Side-chain swaps in a minibinder against the interaptin CH domain

The target was the calponin-homology (CH) domain of interaptin from Dictyostelium discoideum.

Target sequence: IAQKKVFTNWCNIFLNQRSQKIEDLETDLYDGILLGSLLEILSGKNVILSKCKQLKTRLHYINNLNFSLKFIGDEGLRLVGVASEDITDGNLKLILGLVWTLILRYQ

Starting binder sequence: MSMKEKLEKLREAFKAALKSGDEKEALKALKELSRALRSYMRSKDPEIAEEARKMFFEFIDELV

Predicted starting complex, target first:
Amino acid sequence: IAQKKVFTNWCNIFLNQRSQKIEDLETDLYDGILLGSLLEILSGKNVILSKCKQLKTRLHYINNLNFSLKFIGDEGLRLVGVASEDITDGNLKLILGLVWTLILRYQ
Amino acid sequence: MSMKEKLEKLREAFKAALKSGDEKEALKALKELSRALRSYMRSKDPEIAEEARKMFFEFIDELV
């Protein structure tokens, strides 16, 4: 629980640059928009959100997240056991592992 | 200090900061831990690099 709050704070330091905020890290990455935004800010490469659609269906959420996971792989990061479905479905352990990997790479 | 001792001290500092509720100190400790882990994972000694990677995944298991 306390780790979730600190990791959320870390993400929001960057997301604040676009006037965005994660309120609950477990659920708020579900549609791919905040994760895409975070990755663009961290990398300085604005190549994810332009591909995303903000339609409110599970298929679109998963597709949006696939663009972010592909980008992460292109950056040379190796995620263990994280699929777009896990993020949409709010699997906190896998989401924290994802964020921890971003902290290791970009911090 | 050995790699394991340094990483364990940094992990314990992070855990202590979490317990205290001092979010700024916890974030600082997290930054120091991540820098140390990254440095050891880039070691040219493959035994050091492999052990650092194991500790990285062990730390993830403690997050939940």

All structures and outcomes described here were computed, and none was measured.

Trial 1. The swap E23F replaced Glu23 in binder helix 2, which lay against target Lys5 and formed a salt bridge with it. It was predicted to be deleterious relative to the starting design, the first incumbent. The variant could not be placed reliably on the target, possibly because phenylalanine offered the lysine no countercharge.

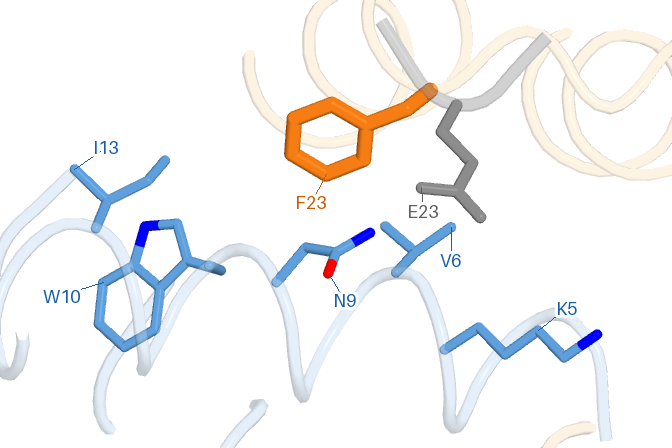
E23F beside target Lys5, Asn9 and Trp10, with the old side chain gray, the new one orange and target residues blue. Throughout, dashed lines are the polar contacts of just the one model drawn; the text counts only contacts that most of the models share.

Trial 2. Ile60, in binder helix 3, touched target Gly97 and Trp100 before the swap I60Y. The prediction was neutral, and the incumbent stayed. Tyr60 kept both contacts, while binder Phe59 lost target Trp100 and binder Leu27 gained target Val6. The site appeared to accept a ring without profiting from it.

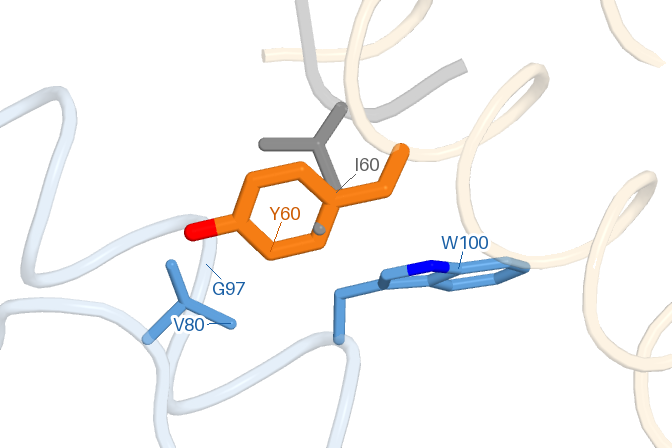
I60Y with target Val80, Gly97 and Trp100.

Trial 3. V64Q altered the binder's last residue, which rested against target Lys93. This swap was predicted to be neutral and was not kept. Gln64 remained against Lys93 and added a backbone hydrogen bond to it, which may have counted for little at a flexible chain end.

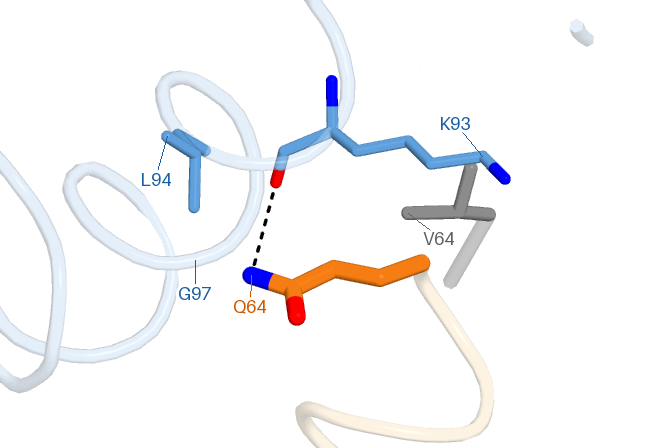
V64Q near target Lys93, Leu94 and Gly97, with the old binder superposed on the new pose.

Trial 4. In binder helix 2, L37K replaced a leucine that contacted target Trp100. The predicted effect was strongly deleterious. No dependable binding arrangement emerged, probably because a charged amine was costly to bury in this nonpolar patch.

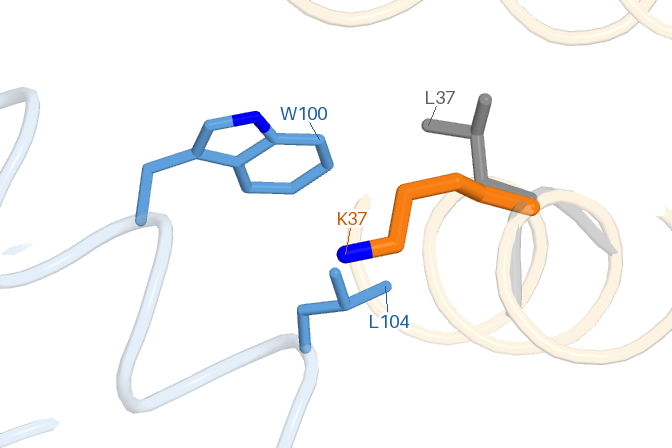
L37K near target Trp100 and Leu104, with the variant superposed on the earlier design's pose.

Trial 5. L18M changed a helix 1 leucine touching target Ala2, Gln3 and Val6, while F56W changed a helix 3 ring touching target Trp100, Thr101 and Leu104. Together they were predicted to be deleterious. Met18 lost Val6, which binder Leu27 picked up, and Trp56 kept the old ring's partners. Either methionine's flexibility or tryptophan's bulk could have been responsible.

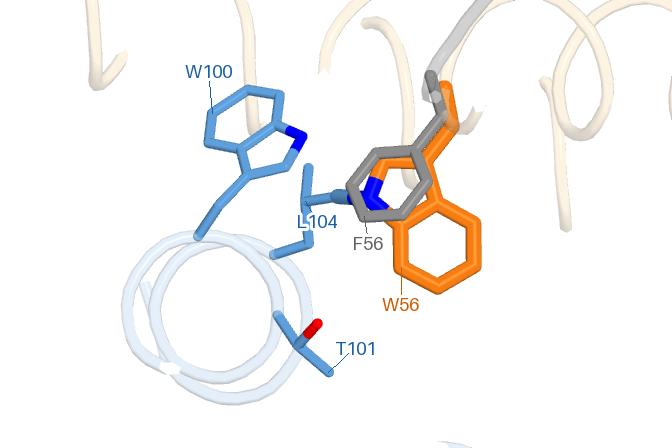
F56W with target Trp100, Thr101 and Leu104.

Trial 6. L37I exchanged the binder leucine beside target Trp100 for its isomer. With a neutral prediction, the starting design remained the incumbent. Ile37 reached both Trp100 and target Leu104, suggesting that a nonpolar side chain of the same size could serve despite different branching.

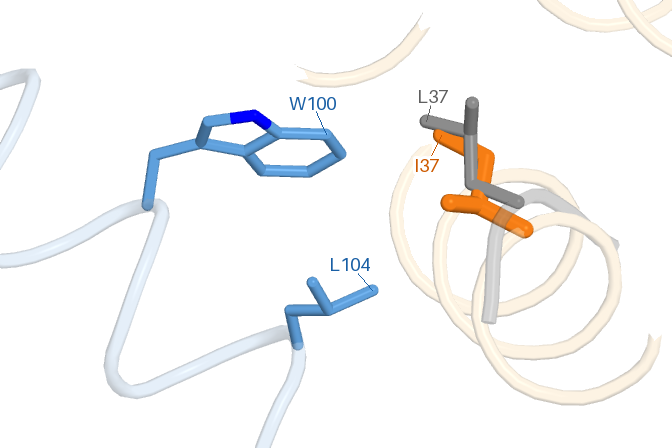
L37I with target Trp100 and Leu104.

Trial 7. E23D and R38S were made together in binder helix 2. Glu23 had paired with target Lys5, and Arg38 had hydrogen-bonded to the backbone of target Leu104 and Gln107. The pair was predicted to be strongly beneficial and became the incumbent. Asp23 kept the salt bridge, while Ser38 lay against Leu104 and bonded to its backbone. Binder Phe14, Leu27 and Leu30 gained contact with target Val6. Shorter side chains may have let the helices settle closer, although neither swap could be credited alone.

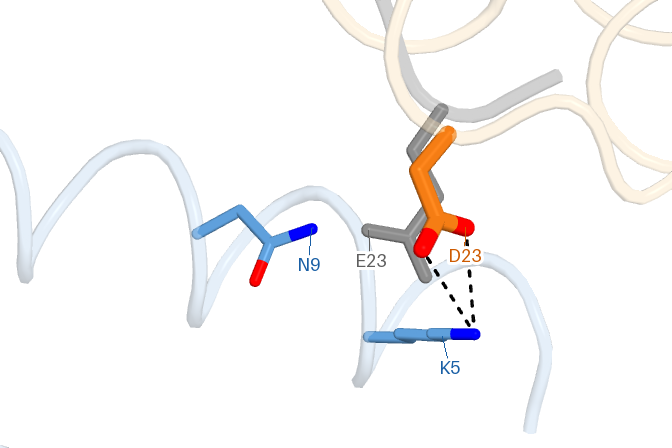
E23D with target Lys5 and Asn9.

Trial 8. I60D put an acid in place of binder Ile60, which now touched only target Trp100. It was predicted to be neutral and was not adopted. Asp60 still met Trp100, though binder Ser34 no longer did. As with tyrosine, the tolerance suggested a partly exposed position.

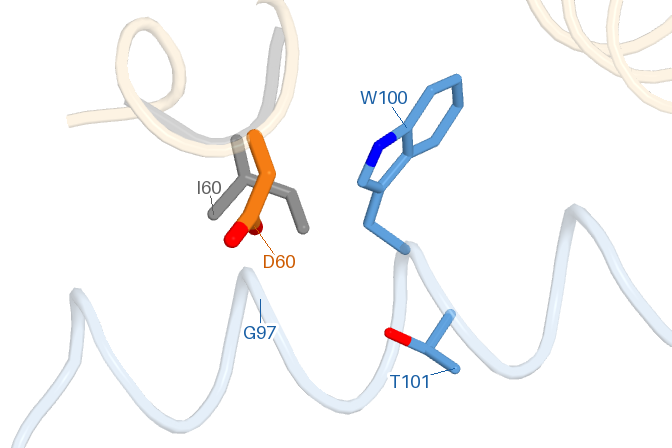
I60D with target Gly97, Trp100 and Thr101.

Trial 9. Phe14 in binder helix 1 leaned on target Val6 before the swap F14I. The change was predicted to be deleterious. Ile14 made no lasting target contact, and binder Leu18, Asp23 and Ala26 lost packing against target Gln3, Lys5 and Val6, respectively. The longer ring had probably supported this end of the interface.

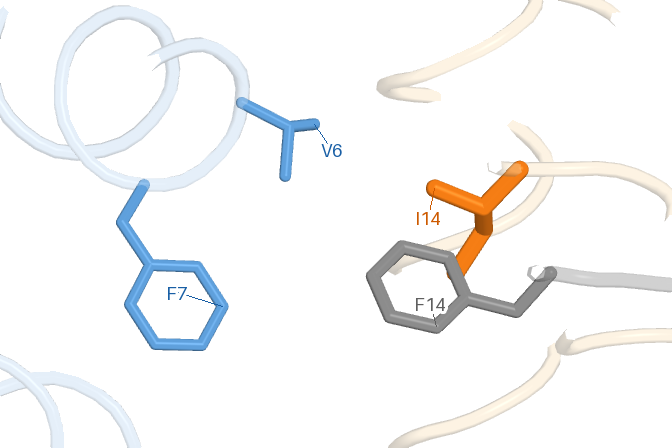
F14I with target Val6 and Phe7.

Trial 10. M41Y replaced the helix 2 methionine that touched target Leu104. A deleterious effect was predicted. Tyr41 found no stable partner, and binder Arg35 lost its hydrogen bond to target Gln107. A rigid ring may have been unable to follow methionine's path to the leucine.

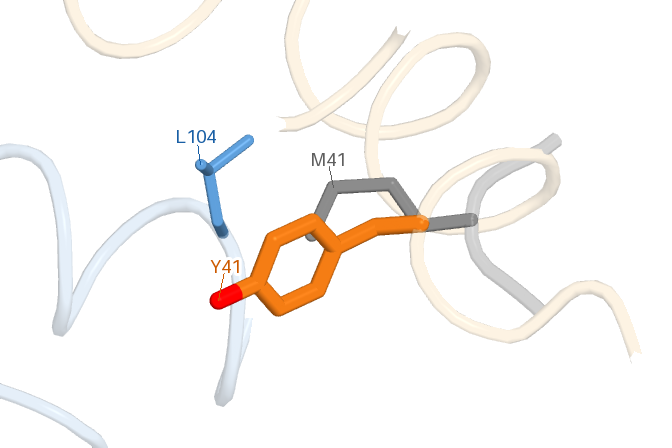
M41Y with target Leu104.

Trial 11. K31L and M41E changed helix 2 residues that contacted target Gln107 and Leu104, respectively. The combination was predicted to be deleterious. Leu31 stayed against Gln107, but Glu41 lost its hold on the target, and binder Phe14 and Ala26 parted from target Val6. The missing Leu104 contact echoed trial 10 and was a plausible cause, though K31L may have contributed.

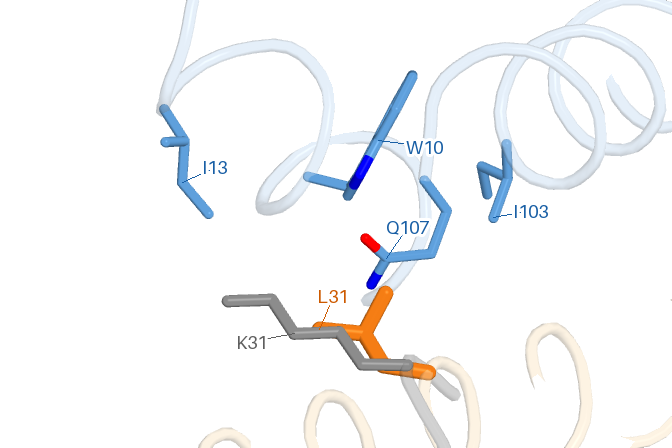
K31L with target Trp10, Ile13, Ile103 and Gln107.

Trial 12. I60K was combined with V64N. Binder Ile60 touched target Trp100, whereas binder Val64 only grazed target Ile1, Gln3 and Leu96. The predicted result was neutral, leaving the incumbent in place. Lys60 met target Gly97 and Trp100, and Asn64 met target Lys93. Both positions again seemed undemanding about side-chain chemistry.

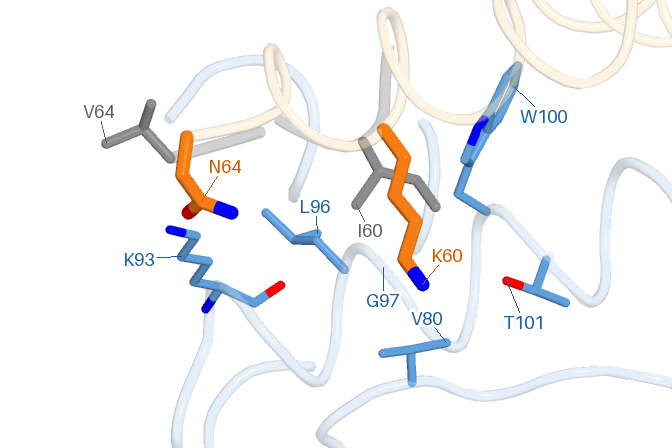
I60K and V64N with target Lys93, Leu96, Gly97 and Trp100.

Trial 13. D23E lengthened the binder acid paired with target Lys5, and D61W replaced a helix 3 acid that just brushed target Lys93. These swaps were predicted to be strongly deleterious. Glu23 still touched Lys5 but traded the salt bridge for a hydrogen bond to target Asn9, while Trp61 remained marginal. Binder Phe14, Leu18 and Ala26 all lost target Val6. This fitted the idea that the shorter acid allowed closer seating, but an effect of D61W could not be excluded.

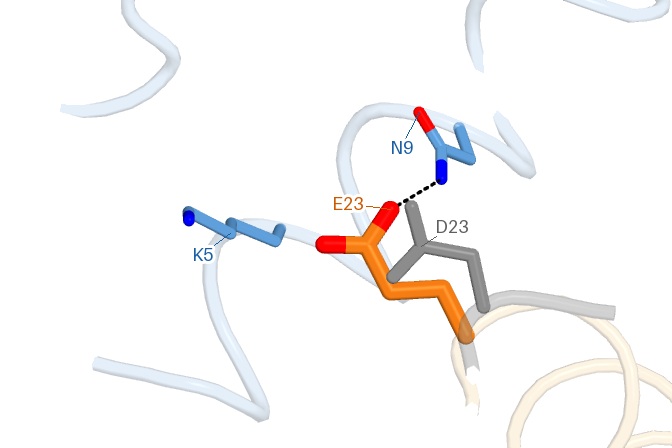
D23E with target Lys5 and Asn9.

Trial 14. L37V shortened binder Leu37, which in the incumbent spanned target Trp100 and Leu104. The prediction was deleterious. Val37 reached only Leu104, and binder Met41 lost its own contact with that residue. Since isoleucine had been tolerated earlier, insufficient length was a likelier cause than branching.

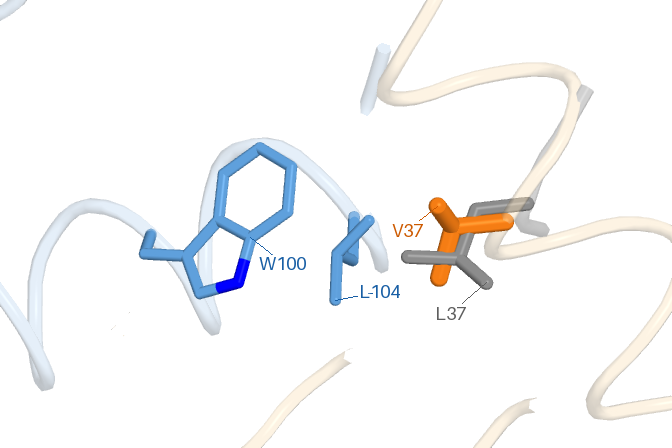
L37V with target Trp100 and Leu104.

Trial 15. R42P changed a helix 2 arginine that had no persistent contact with the target. It was predicted to be deleterious. Pro42 likewise had none, and binder Ser38 lost its hydrogen bond to the backbone of target Leu104. Proline lacks the amide hydrogen needed to bond to the preceding helical turn, so it probably disturbed the helix around Ser38.

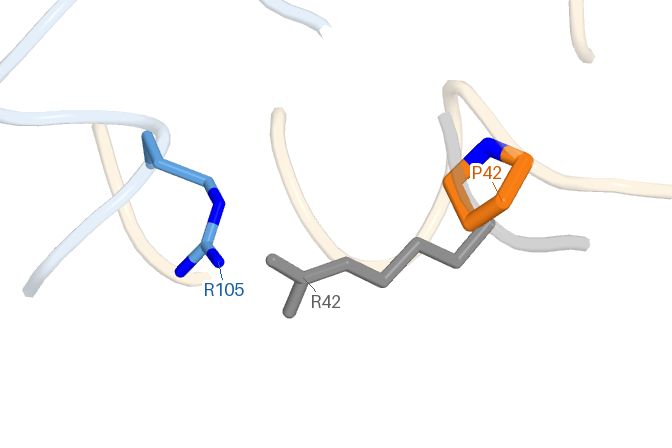
R42P with target Arg105.

Trial 16. F59Y added a hydroxyl to the helix 3 ring lying against target Trp100. The swap was predicted to be strongly beneficial and was carried forward. Tyr59 kept the same partner, while binder Ser34 went from touching Trp100 to hydrogen-bonding with it. Binder Lys31 gained a backbone hydrogen bond to target Gln107, and binder Arg53 met target Arg78 despite their like charges. No bond from the hydroxyl to the target explained the gain, which may have come from a small repositioning of the binder.

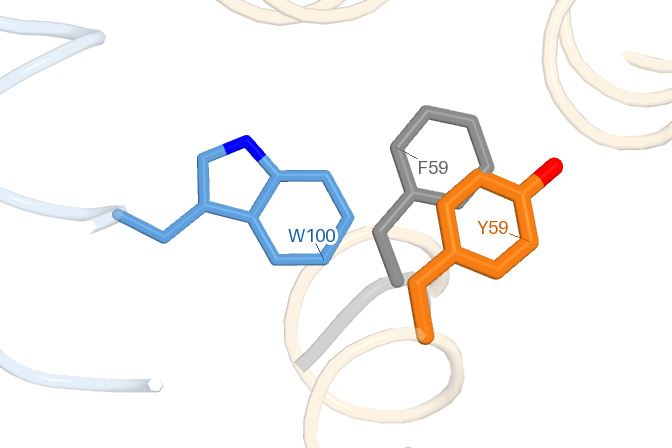
F59Y with target Trp100.

Trial 17. L30F enlarged a helix 2 leucine nestled among target Val6, Phe7, Trp100 and Ile103. A strongly deleterious effect was predicted. Phe30 retained those neighbours, but binder Leu18, Ala26 and Leu27 all lost Val6. The ring probably overfilled the site and propped the adjacent surfaces apart.

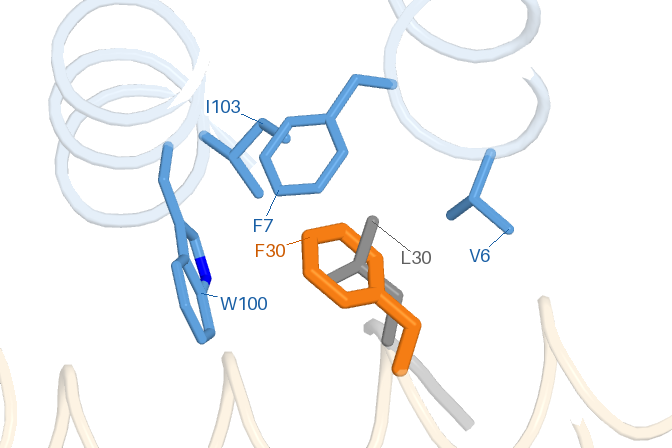
L30F with target Val6, Phe7, Trp100 and Ile103.

The best design was the incumbent from trial 16, whose swaps E23D, R38S and F59Y were together predicted to be strongly beneficial relative to the start.

Final binder sequence: MSMKEKLEKLREAFKAALKSGDDKEALKALKELSRALSSYMRSKDPEIAEEARKMFFEYIDELV

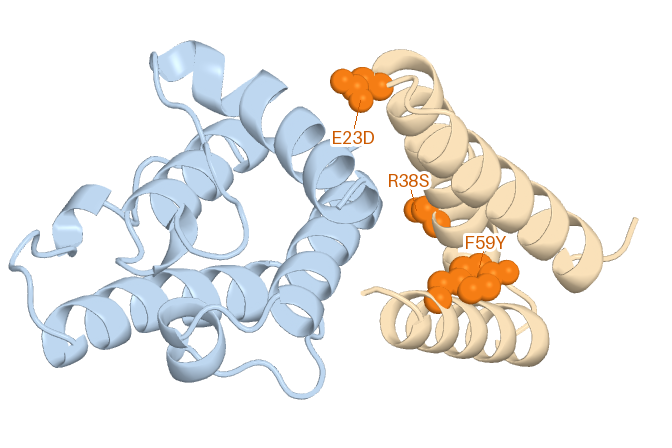
The final complex, with the target pale blue, the binder pale orange and the side chains changed from the start shown as orange spheres.

Overall, the predictions favored a closely fitted nonpolar face over target Val6, Trp100 and Leu104. On the binder, this meant phenylalanine at 14, leucine at 30, leucine or isoleucine at 37, methionine at 41 and tyrosine at 59. Leu18 and Phe56 were also worth keeping, although they were tested only jointly. At the edges, the favored combination was short and polar, with Asp23 pairing with target Lys5 and Ser38 bonding to the backbone of target Leu104. Binder positions 60 and 64 accepted varied side chains without gain. The predictions disfavored aromatic rings at binder positions 23, 30 and 41, lysine or valine at 37, isoleucine at 14 and proline at 42, even though that last position lay outside the contact surface.